# Varying a minibinder against a DUF1579 protein

The binder covers a broad surface of β-strands and neighbouring loops on its target, a DUF1579 domain-containing protein from Rhodobacterales. Aliphatic and aromatic side chains lie there among polar and charged ones.

Target sequence: MVYLVRALLWAAPSLLVASLAHAVPLQGPGGFVLGSSLKAAQQHALENGWKLSPLSADLPGVWSVEGARLSMFVCDGTIMSIQEQLDGDLEEFSALVFSMTLELGKPETQILSVKSGGSVISSIDARFVTDDGGVAVQLQSIGGKRTFSTNHWIKSECR

Starting binder, 91 residues: MKGKKYPPIPVKLYIFYAEGPMSSIEMPEPLQDDETKEEIIETIVEFFRYLKGQGLKAKARISLLSPPLSEEEKEFRKRFLKELEEALKKV

Predicted starting complex, target first:
């Protein structure tokens, strides 16, 4: 989080700013904010040279961030989750999960391995659940192809 | 090719966990014909059976990552999606 001392040093404002510490539920990847509006996300994307586009007519509420390796689920105009595709494999996955364990505590882990035809779908999913949502770190292998990703979400009744 | 075979249609499965993230899996085999359709459906069904066996509640959504090139292909895609939906109801 931003170092708050500098806000105090600039003097002018008094402000009703203090109440705002609770208004931003969770900083997400790419500078997007979970719990904020789709409109705000579109403006943020423009400022970074990115474009939000609906991913598919068959996936209402799922948006791709063109120019970034991000997608998001939006419900009732509000960002509920953000997925980021990362570079890396086991070492990068392990390092991130270890770092997050130090910060957030022990994750809830699911390990899946399913044979499908001539391929195996494997996944390690480490979930760090918080009071307001959580972060999942996933390493997936399908037929030898690796996918390393995070998914940040907030709690919602929206599905 | 033998029978109706369409240009490769990459299939991405989106998993909306009831208490958890939205995650996704790109299927290793593209949808092209009845054989790949059956294999992809079987894979997704086995995956959701596995999730159910682990006590994880989730819903499946599908993204087909290429545009259809004909009306016949659009109908093939509709059959795939309908058959998958019906198969998942049995899980």
């Amino acid at each position: 989080m931003v170092y708050l001392v500098r806000a105090l040093l600039w003097a002018a404002p008094s402000l009703l700013v203090a109440s705002l510490a609770h208004a931003v539920p969770l900083q997400g990847p790419g500078g997007f904010v979970l719990g904020s509006s789709l409109k705000a996300a579109q403006q943020h994307a423009l400022e970074n040279g990115w474009k939000l586009s609906p991913l598919s007519a068959d996936l209402p509420g799922v948006w791709s961030v063109e120019g970034a390796r991000l997608s998001m689920f939006v419900c009732d105009g509000t960002i509920m989750s953000i997925q980021e595709q990362l570079d890396g494999d086991l070492e990068e996955f392990s390092a991130l999960v270890f770092s997050m364990t130090l910060e957030l505590g022990k994750p809830e882990t699911q390990i899946l391995s399913v044979k499908s035809g001539g391929s195996v779908i494997s996944s390690i999913d480490a979930r760090f659940v918080t009071d307001d949502g959580g972060v999942a770190v996933q390493l997936q292998s399908i037929g030898g192809k690796r996918t390393f990703s995070t998914n940040h979400w907030i709690k919602s009744e929206c599905r | 090719m033998k029978g109706k075979k369409y240009p490769p249609i990459p299939v991405k499965l989106y998993i909306f966990y009831a208490e958890g993230p939205m995650s996704s899996i790109e299927m290793p085999e593209p949808l092209q014909d009845d054989e790949t359709k059956e294999e992809i459906i079987e894979t997704i069904v086995e995956f959701f059976r596995y999730l159910k066996g682990q006590g994880l509640k989730a819903k499946a959504r599908i993204s087909l990552l290429s545009p259809p090139l004909s009306e016949e292909e659009k109908e093939f895609r509709k059959r795939f999606l309908k058959e998958l939906e019906e198969a998942l109801k049995k899980v």

All structures and changes in binding described here are computed predictions, not experimental observations. Each step mutates the incumbent, the best binder so far, and its mutations carry forward only if the variant takes over.

## Step 1: Methionine in place of Leu51

Leu51, in the binder's first helix, has no steady target contact. Predicted binding is about the same with methionine, so the incumbent stays. Met51 reaches target Leu112, but binder Tyr50 loses its hydrogen bond to the target backbone, so gains and losses may cancel.

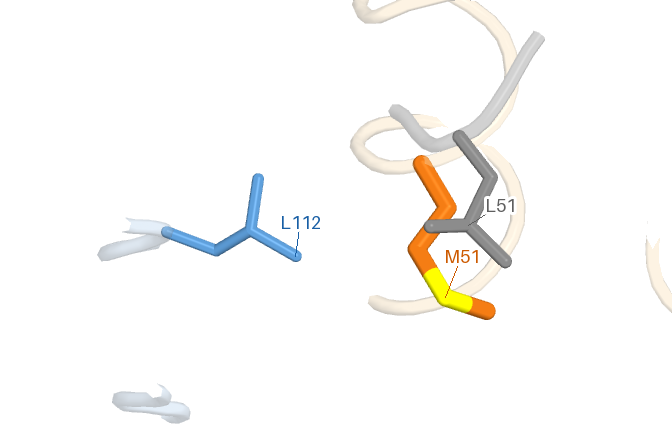
Methionine (new, orange) in place of Leu51 (old, gray), with target Leu112 (blue). Throughout, dashed lines are the polar contacts of just the one model drawn; the description keeps to bonds found in a majority of the models.

## Step 2: Valine in place of Pro21, arginine in place of Glu26

In the binder's second strand, Pro21 rests against target Arg127, Ala136, Asn151 and Trp153, while Glu26 forms a salt bridge with target Lys145. The pair is predicted to diminish binding. No reliable complex emerges, so loss of the proline ring and charge reversal are only possible causes.

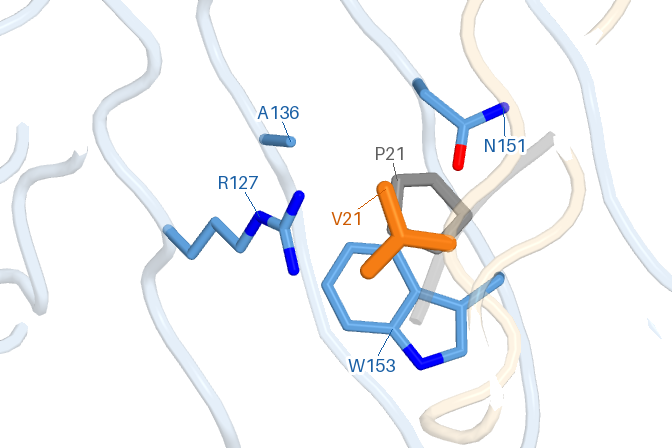
Valine in place of Pro21, with target Arg127, Ala136, Asn151 and Trp153.

## Step 3: Tyrosine in place of Gln54, glutamine in place of Ser63

Gln54, in the first helix, lacks a steady partner, and Ser63, in the third strand, touches target Leu59. The variant is a better predicted binder and becomes the incumbent. Tyr54 lies against target Gln110 and Leu112 and hydrogen-bonds to the Ile111 backbone, while Gln63 adds target Ser56. Both larger side chains probably cover more surface.

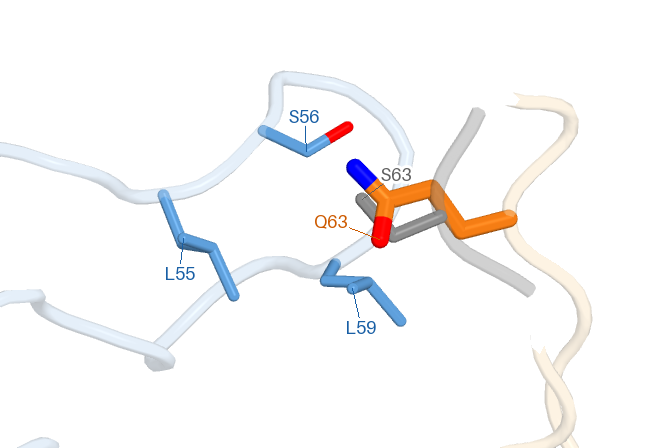
Glutamine in place of Ser63, with target Leu55, Ser56 and Leu59.

## Step 4: Glutamine in place of Tyr17, leucine in place of Gly20

Tyr17, in the first strand, leans on target Arg127, and Gly20, in the second, grazes target Arg127 and Trp153. This is a far poorer predicted binder, with no dependable placement on the target. Leucine may not fit where glycine does, or the tyrosine ring may be missed.

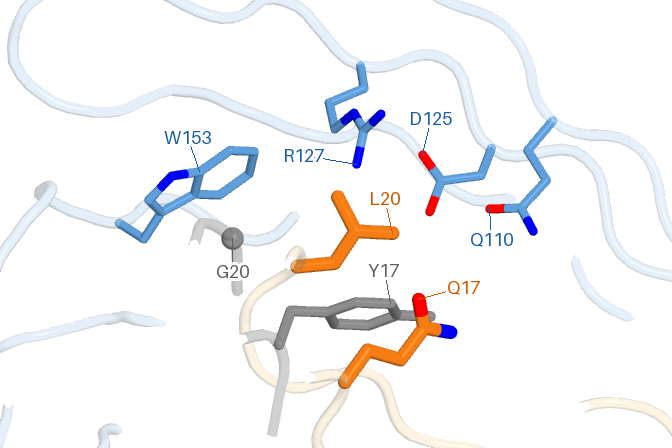
Glutamine and leucine in place of Tyr17 and Gly20, with target Arg127 and Trp153.

## Step 5: Tyrosine in place of Phe47

From the first helix, Phe47 contacts target Leu112 and Val114. The added hydroxyl is predicted to boost binding and is kept. The ring retains both partners, so its contacts do not explain the gain. A small shift may help, since binder Glu19 gains a backbone hydrogen bond to target Arg127 and binder Met27 meets target Ile121.

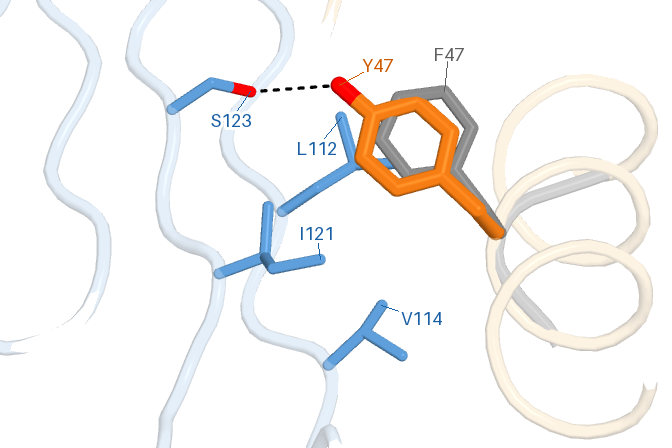
Tyrosine in place of Phe47, with target Leu112, Val114, Ile121 and Ser123.

## Step 6: Isoleucine in place of Tyr17, asparagine in place of Pro21

Tyr17 now only brushes target Arg127, while Pro21 sits against target Asn151 and Trp153. These mutations are predicted to diminish binding greatly. Ile17 finds no steady partner. Asn21 hydrogen-bonds to target Asn151, but backbone bonds to target Arg127 and Gln140 disappear, suggesting that this segment sits less well.

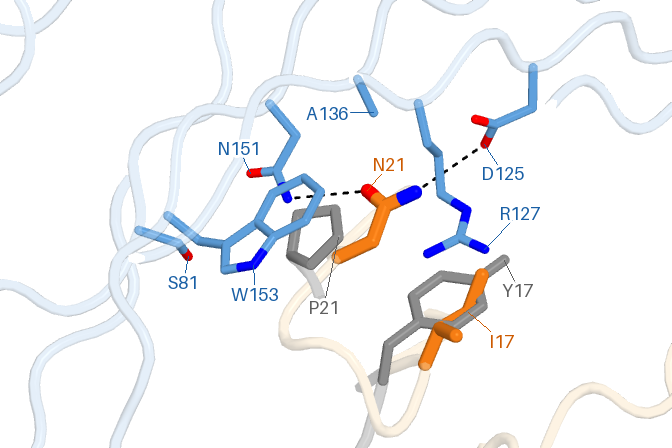
Isoleucine and asparagine in place of Tyr17 and Pro21, with target Arg127, Asn151 and Trp153.

## Step 7: Phenylalanine in place of Met27, lysine in place of Glu46

Loop residue Met27 touches target Ile121, and helix residue Glu46 touches target Val114. Predicted binding is essentially unchanged, and neither mutation is kept. Both contacts persist, perhaps because they need only nonpolar carbons, which the old and new side chains all supply.

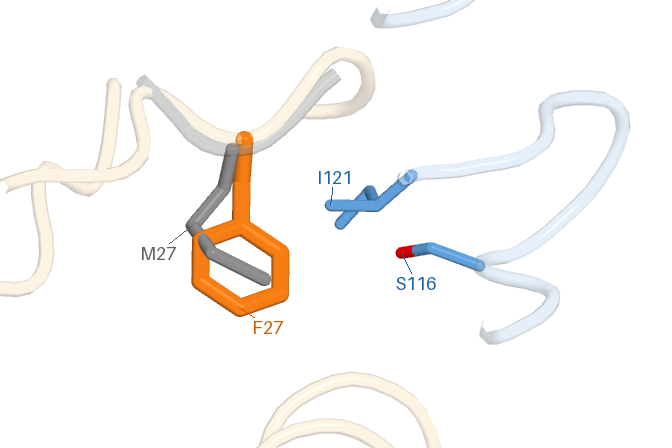
Phenylalanine in place of Met27, with target Ser116 and Ile121.

## Step 8: Proline in place of Glu26, glutamine in place of Tyr50

Glu26 by now just skims target Ile142, while helix residue Tyr50 covers target Leu112 and Val114. The result is a better predicted binder and takes over as incumbent. Pro26 settles against target Ile142, and Gln50 keeps target Leu112 while hydrogen-bonding to the Ser113 backbone. Either the nonpolar ring or the new bond could account for the gain.

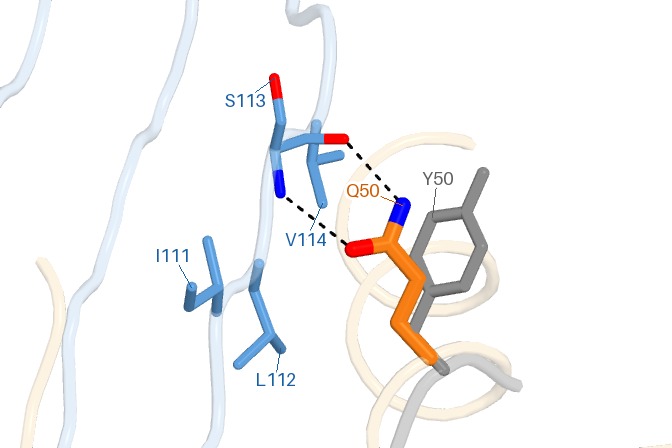
Glutamine in place of Tyr50, with target Leu112, Ser113 and Val114.

## Step 9: Tyrosine in place of Gln50, serine in place of Gln63

Gln50 engages target Leu112 and Ser113, and Gln63 touches target Ser56 and Leu59. Restoring the earlier residues is predicted to diminish binding. Tyr50 regains target Val114, but the Ser113 bond and Ser56 contact vanish. At least one glutamine therefore appears useful.

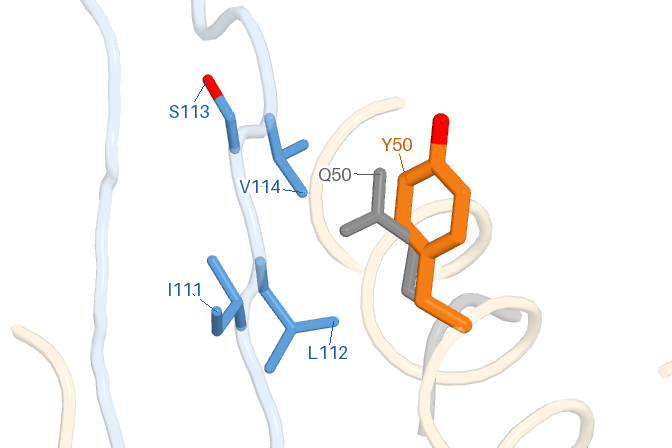
Tyrosine in place of Gln50, with target Leu112, Ser113 and Val114.

## Step 10: Tyrosine in place of Phe16, valine in place of Ile25

Phe16, in the first strand, contacts target Val62 and Phe73, and Ile25, in the second, contacts target Ile121 and Gln140. Predicted binding holds level, so the incumbent stands. Tyr16 keeps target Phe73 and Val25 keeps target Ile121, suggesting that similar side chains can preserve the essential packing.

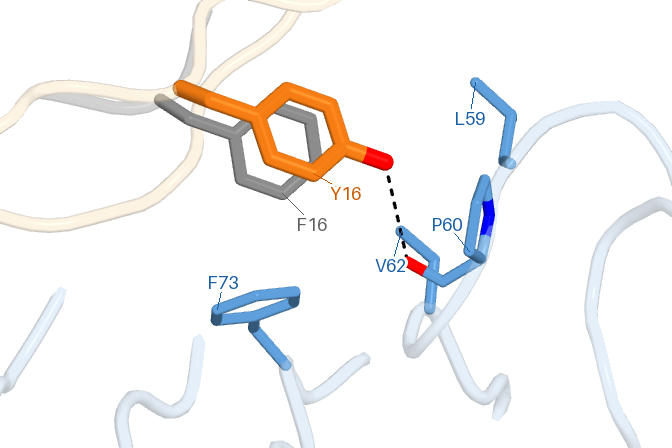
Tyrosine in place of Phe16, with target Val62 and Phe73.

## Step 11: Arginine in place of Met22, tyrosine in place of Pro28

Met22, in the second strand, lies on target Val62 and Phe73 and makes a backbone hydrogen bond to Ser81. Loop residue Pro28 nestles among target Ser116, Ser119, Ile121 and Ile142. The variant is a much poorer predicted binder. Arg22 loses target Val62, and Tyr28 trades target Ser116 and Ile121 for Gly143. Charge on a nonpolar patch, bulk in the loop, or both may be responsible.

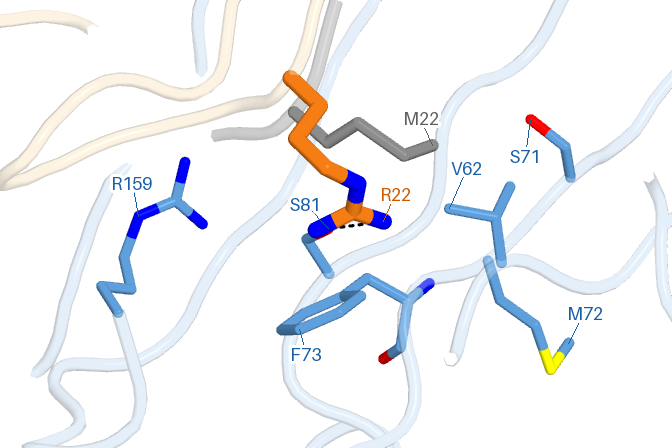
Arginine in place of Met22, with target Val62, Phe73 and Ser81.

## Step 12: Serine in place of Gln50, valine in place of Tyr54

Gln50 and Tyr54 line the target strand from Gln110 to Ser113, each hydrogen-bonding to its backbone. Shortening both is predicted to diminish binding sharply. Val54 touches target Gln110 and Leu112, but Ser50 hardly reaches the strand. Both bonds are gone, probably because these side chains are too short and valine's has no polar group.

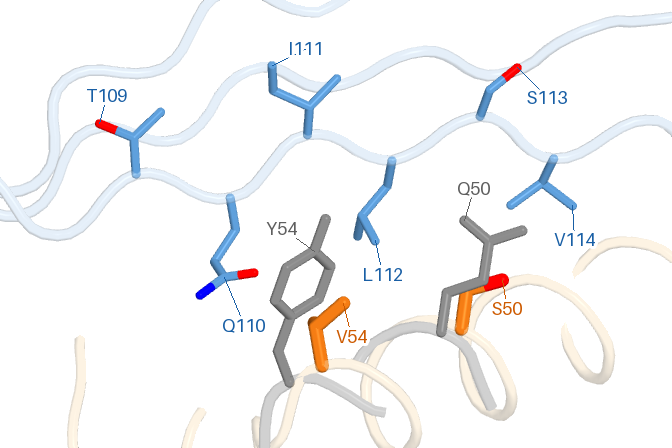
Serine and valine in place of Gln50 and Tyr54, with target Thr109 through Val114.

## Step 13: Leucine in place of Phe16, glutamate in place of Ile25

Phe16 spans target Val62 and Phe73, and Ile25 spans target Ile121 and Gln140. A far poorer predicted binder results. Leu16 retains only target Phe73, while Glu25 hydrogen-bonds to target Gln140 and leaves Ile121. That bond probably cannot repay the lost packing and the cost of taking a charge out of water.

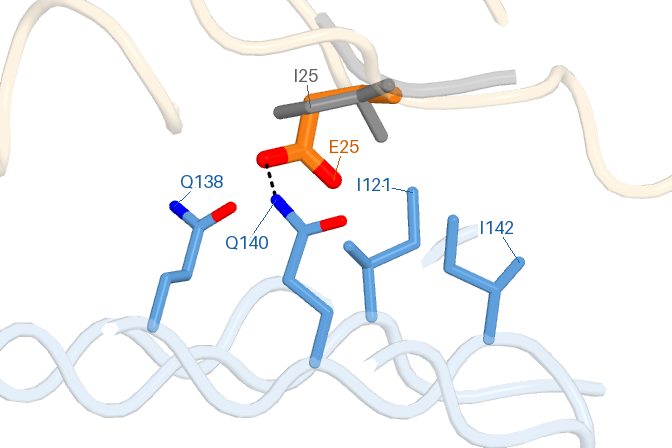
Glutamate in place of Ile25, with target Ile121 and Gln140.

## Step 14: Valine in place of Met22, tyrosine in place of Gln63

Met22 rests on target Val62 and Phe73, and Gln63 on target Ser56 and Leu59. The variant is a comparable predicted binder and is not adopted. Val22 gives up target Val62 but adds a backbone bond to Asn151, and Tyr63 extends to target Leu55. These changes may offset one another.

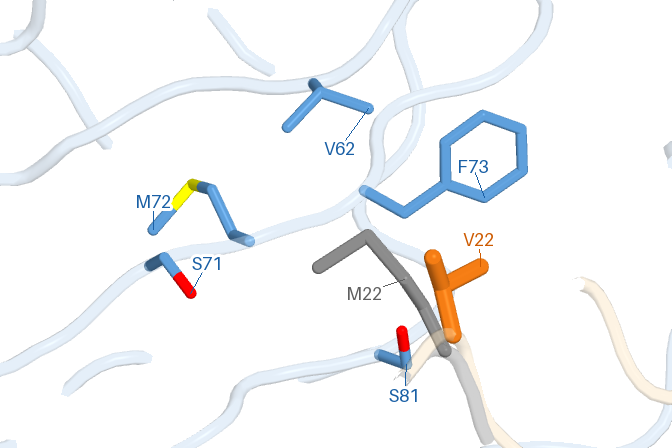
Valine in place of Met22, with target Val62, Phe73 and Ser81.

## Step 15: Arginine in place of Ile25

Ile25 sits against target Ile121 and Gln140. Arginine is predicted to diminish binding. It retains only target Gln140, which suggests, alongside the valine and glutamate variants, that nonpolar contact with target Ile121 matters here.

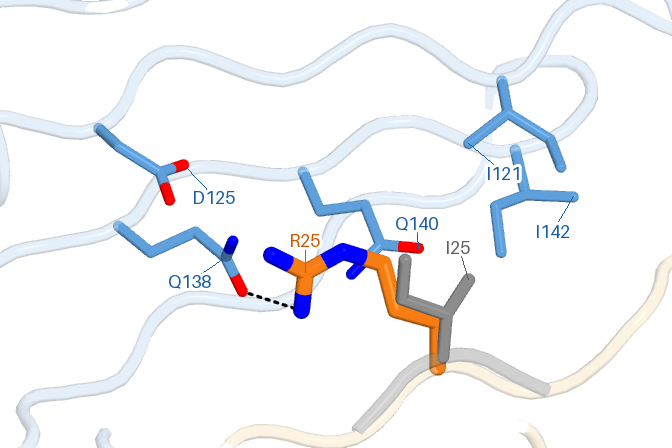
Arginine in place of Ile25, with target Ile121 and Gln140.

## Step 16: Methionine in place of Ile62, tyrosine in place of Leu64

In the third strand, Ile62 grazes target Asp58 and Leu59, and Leu64 grazes target Asp58. Predicted binding scarcely moves, and the incumbent remains. Met62 stays peripheral. Tyr64 gains a backbone bond to target Asp58, perhaps offset by binder Met22 losing target Phe73 and Ser81.

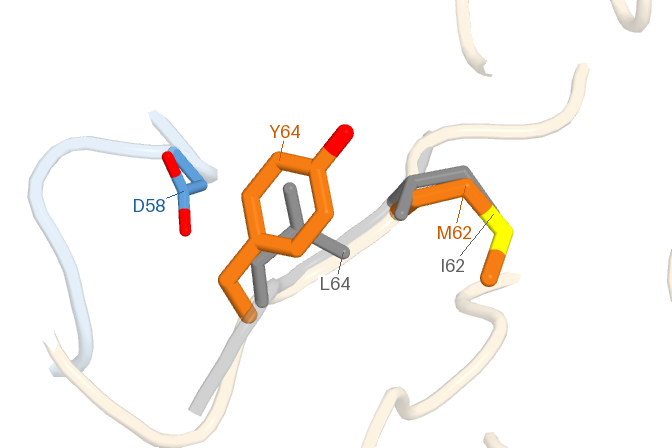
Methionine and tyrosine in place of Ile62 and Leu64, with target Asp58.

## Step 17: Glutamine in place of Tyr54

Tyr54 lies over target Gln110 and Ile111 and bonds to the latter's backbone. With glutamine, the design is a poorer predicted binder. The bond survives but packing against target Ile111 does not, so the ring seems to contribute beyond hydrogen bonding.

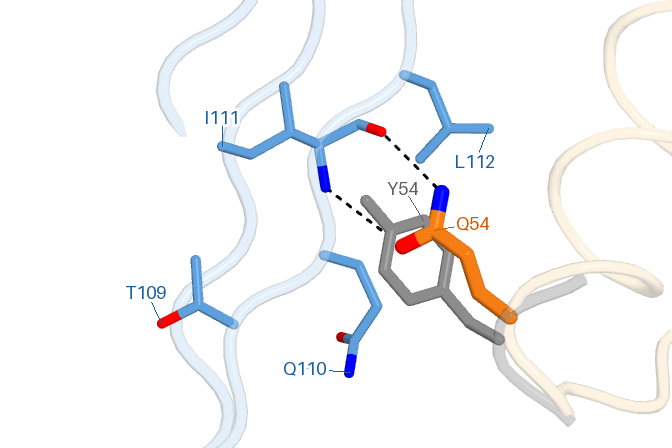
Glutamine in place of Tyr54, with target Gln110 and Ile111.

## Step 18: Tyrosine in place of Leu51

In the incumbent, Leu51 touches target Leu112. Tyrosine is predicted to diminish binding. It keeps that contact and hydrogen-bonds to target Asp125, but binder Met22 loses target Phe73 and Ser81. The rigid ring may displace the binder in a way that flexible methionine did not.

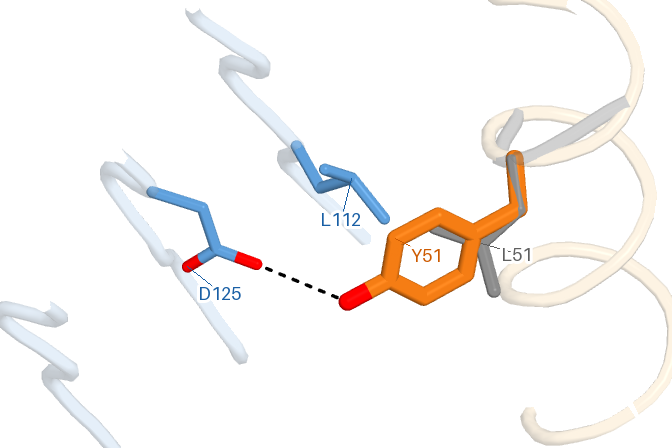
Tyrosine in place of Leu51, with target Leu112 and Asp125.

## The final design and what the target wants

The best design is the incumbent from step 8: MKGKKYPPIPVKLYIFYAEGPMSSIPMPEPLQDDETKEEIIETIVEYFRQLKGYGLKAKARIQLLSPPLSEEEKEFRKRFLKELEEALKKV

It carries Pro26, Tyr47, Gln50, Tyr54 and Gln63, has a confidently modelled interface, and is a far better predicted binder than the start.

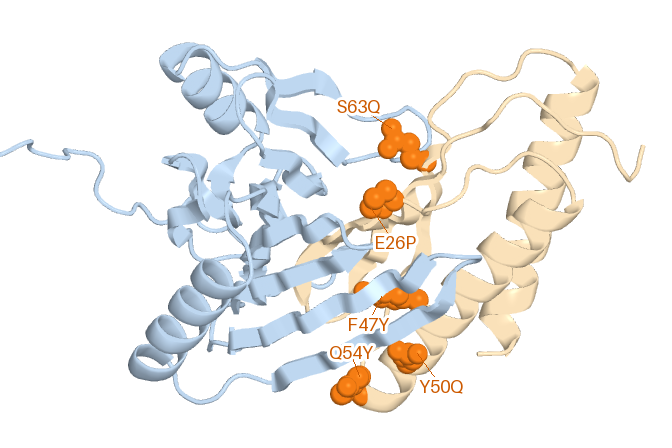
The final complex, with the target pale blue, the binder pale orange and the mutated side chains as orange spheres.

Along the target strand from Gln110 to Val114, the predictions favor a binder helix with tyrosines at 47 and 54, a residue such as leucine at 51, and glutamine at 50 reaching the target backbone. In the binder's strands, they favor an aromatic residue at 16 and a nonpolar one at 22 against target Phe73, and a branched aliphatic residue at 25 against target Ile121. Binder Pro21 suits target Trp153, binder Pro26 and Pro28 suit target Ile142, and a side chain larger than serine at 63 reaches target Ser56. Only binder positions 25, 47, 51 and 54 are varied alone, so the other preferences are less certain.

The predictions disfavor charge at binder position 25, tyrosine at 51 and loss of the ring at 54. Paired mutations also caution against bulk at 20 or 28, replacing Pro21, charge at 22 and a short side chain at 50.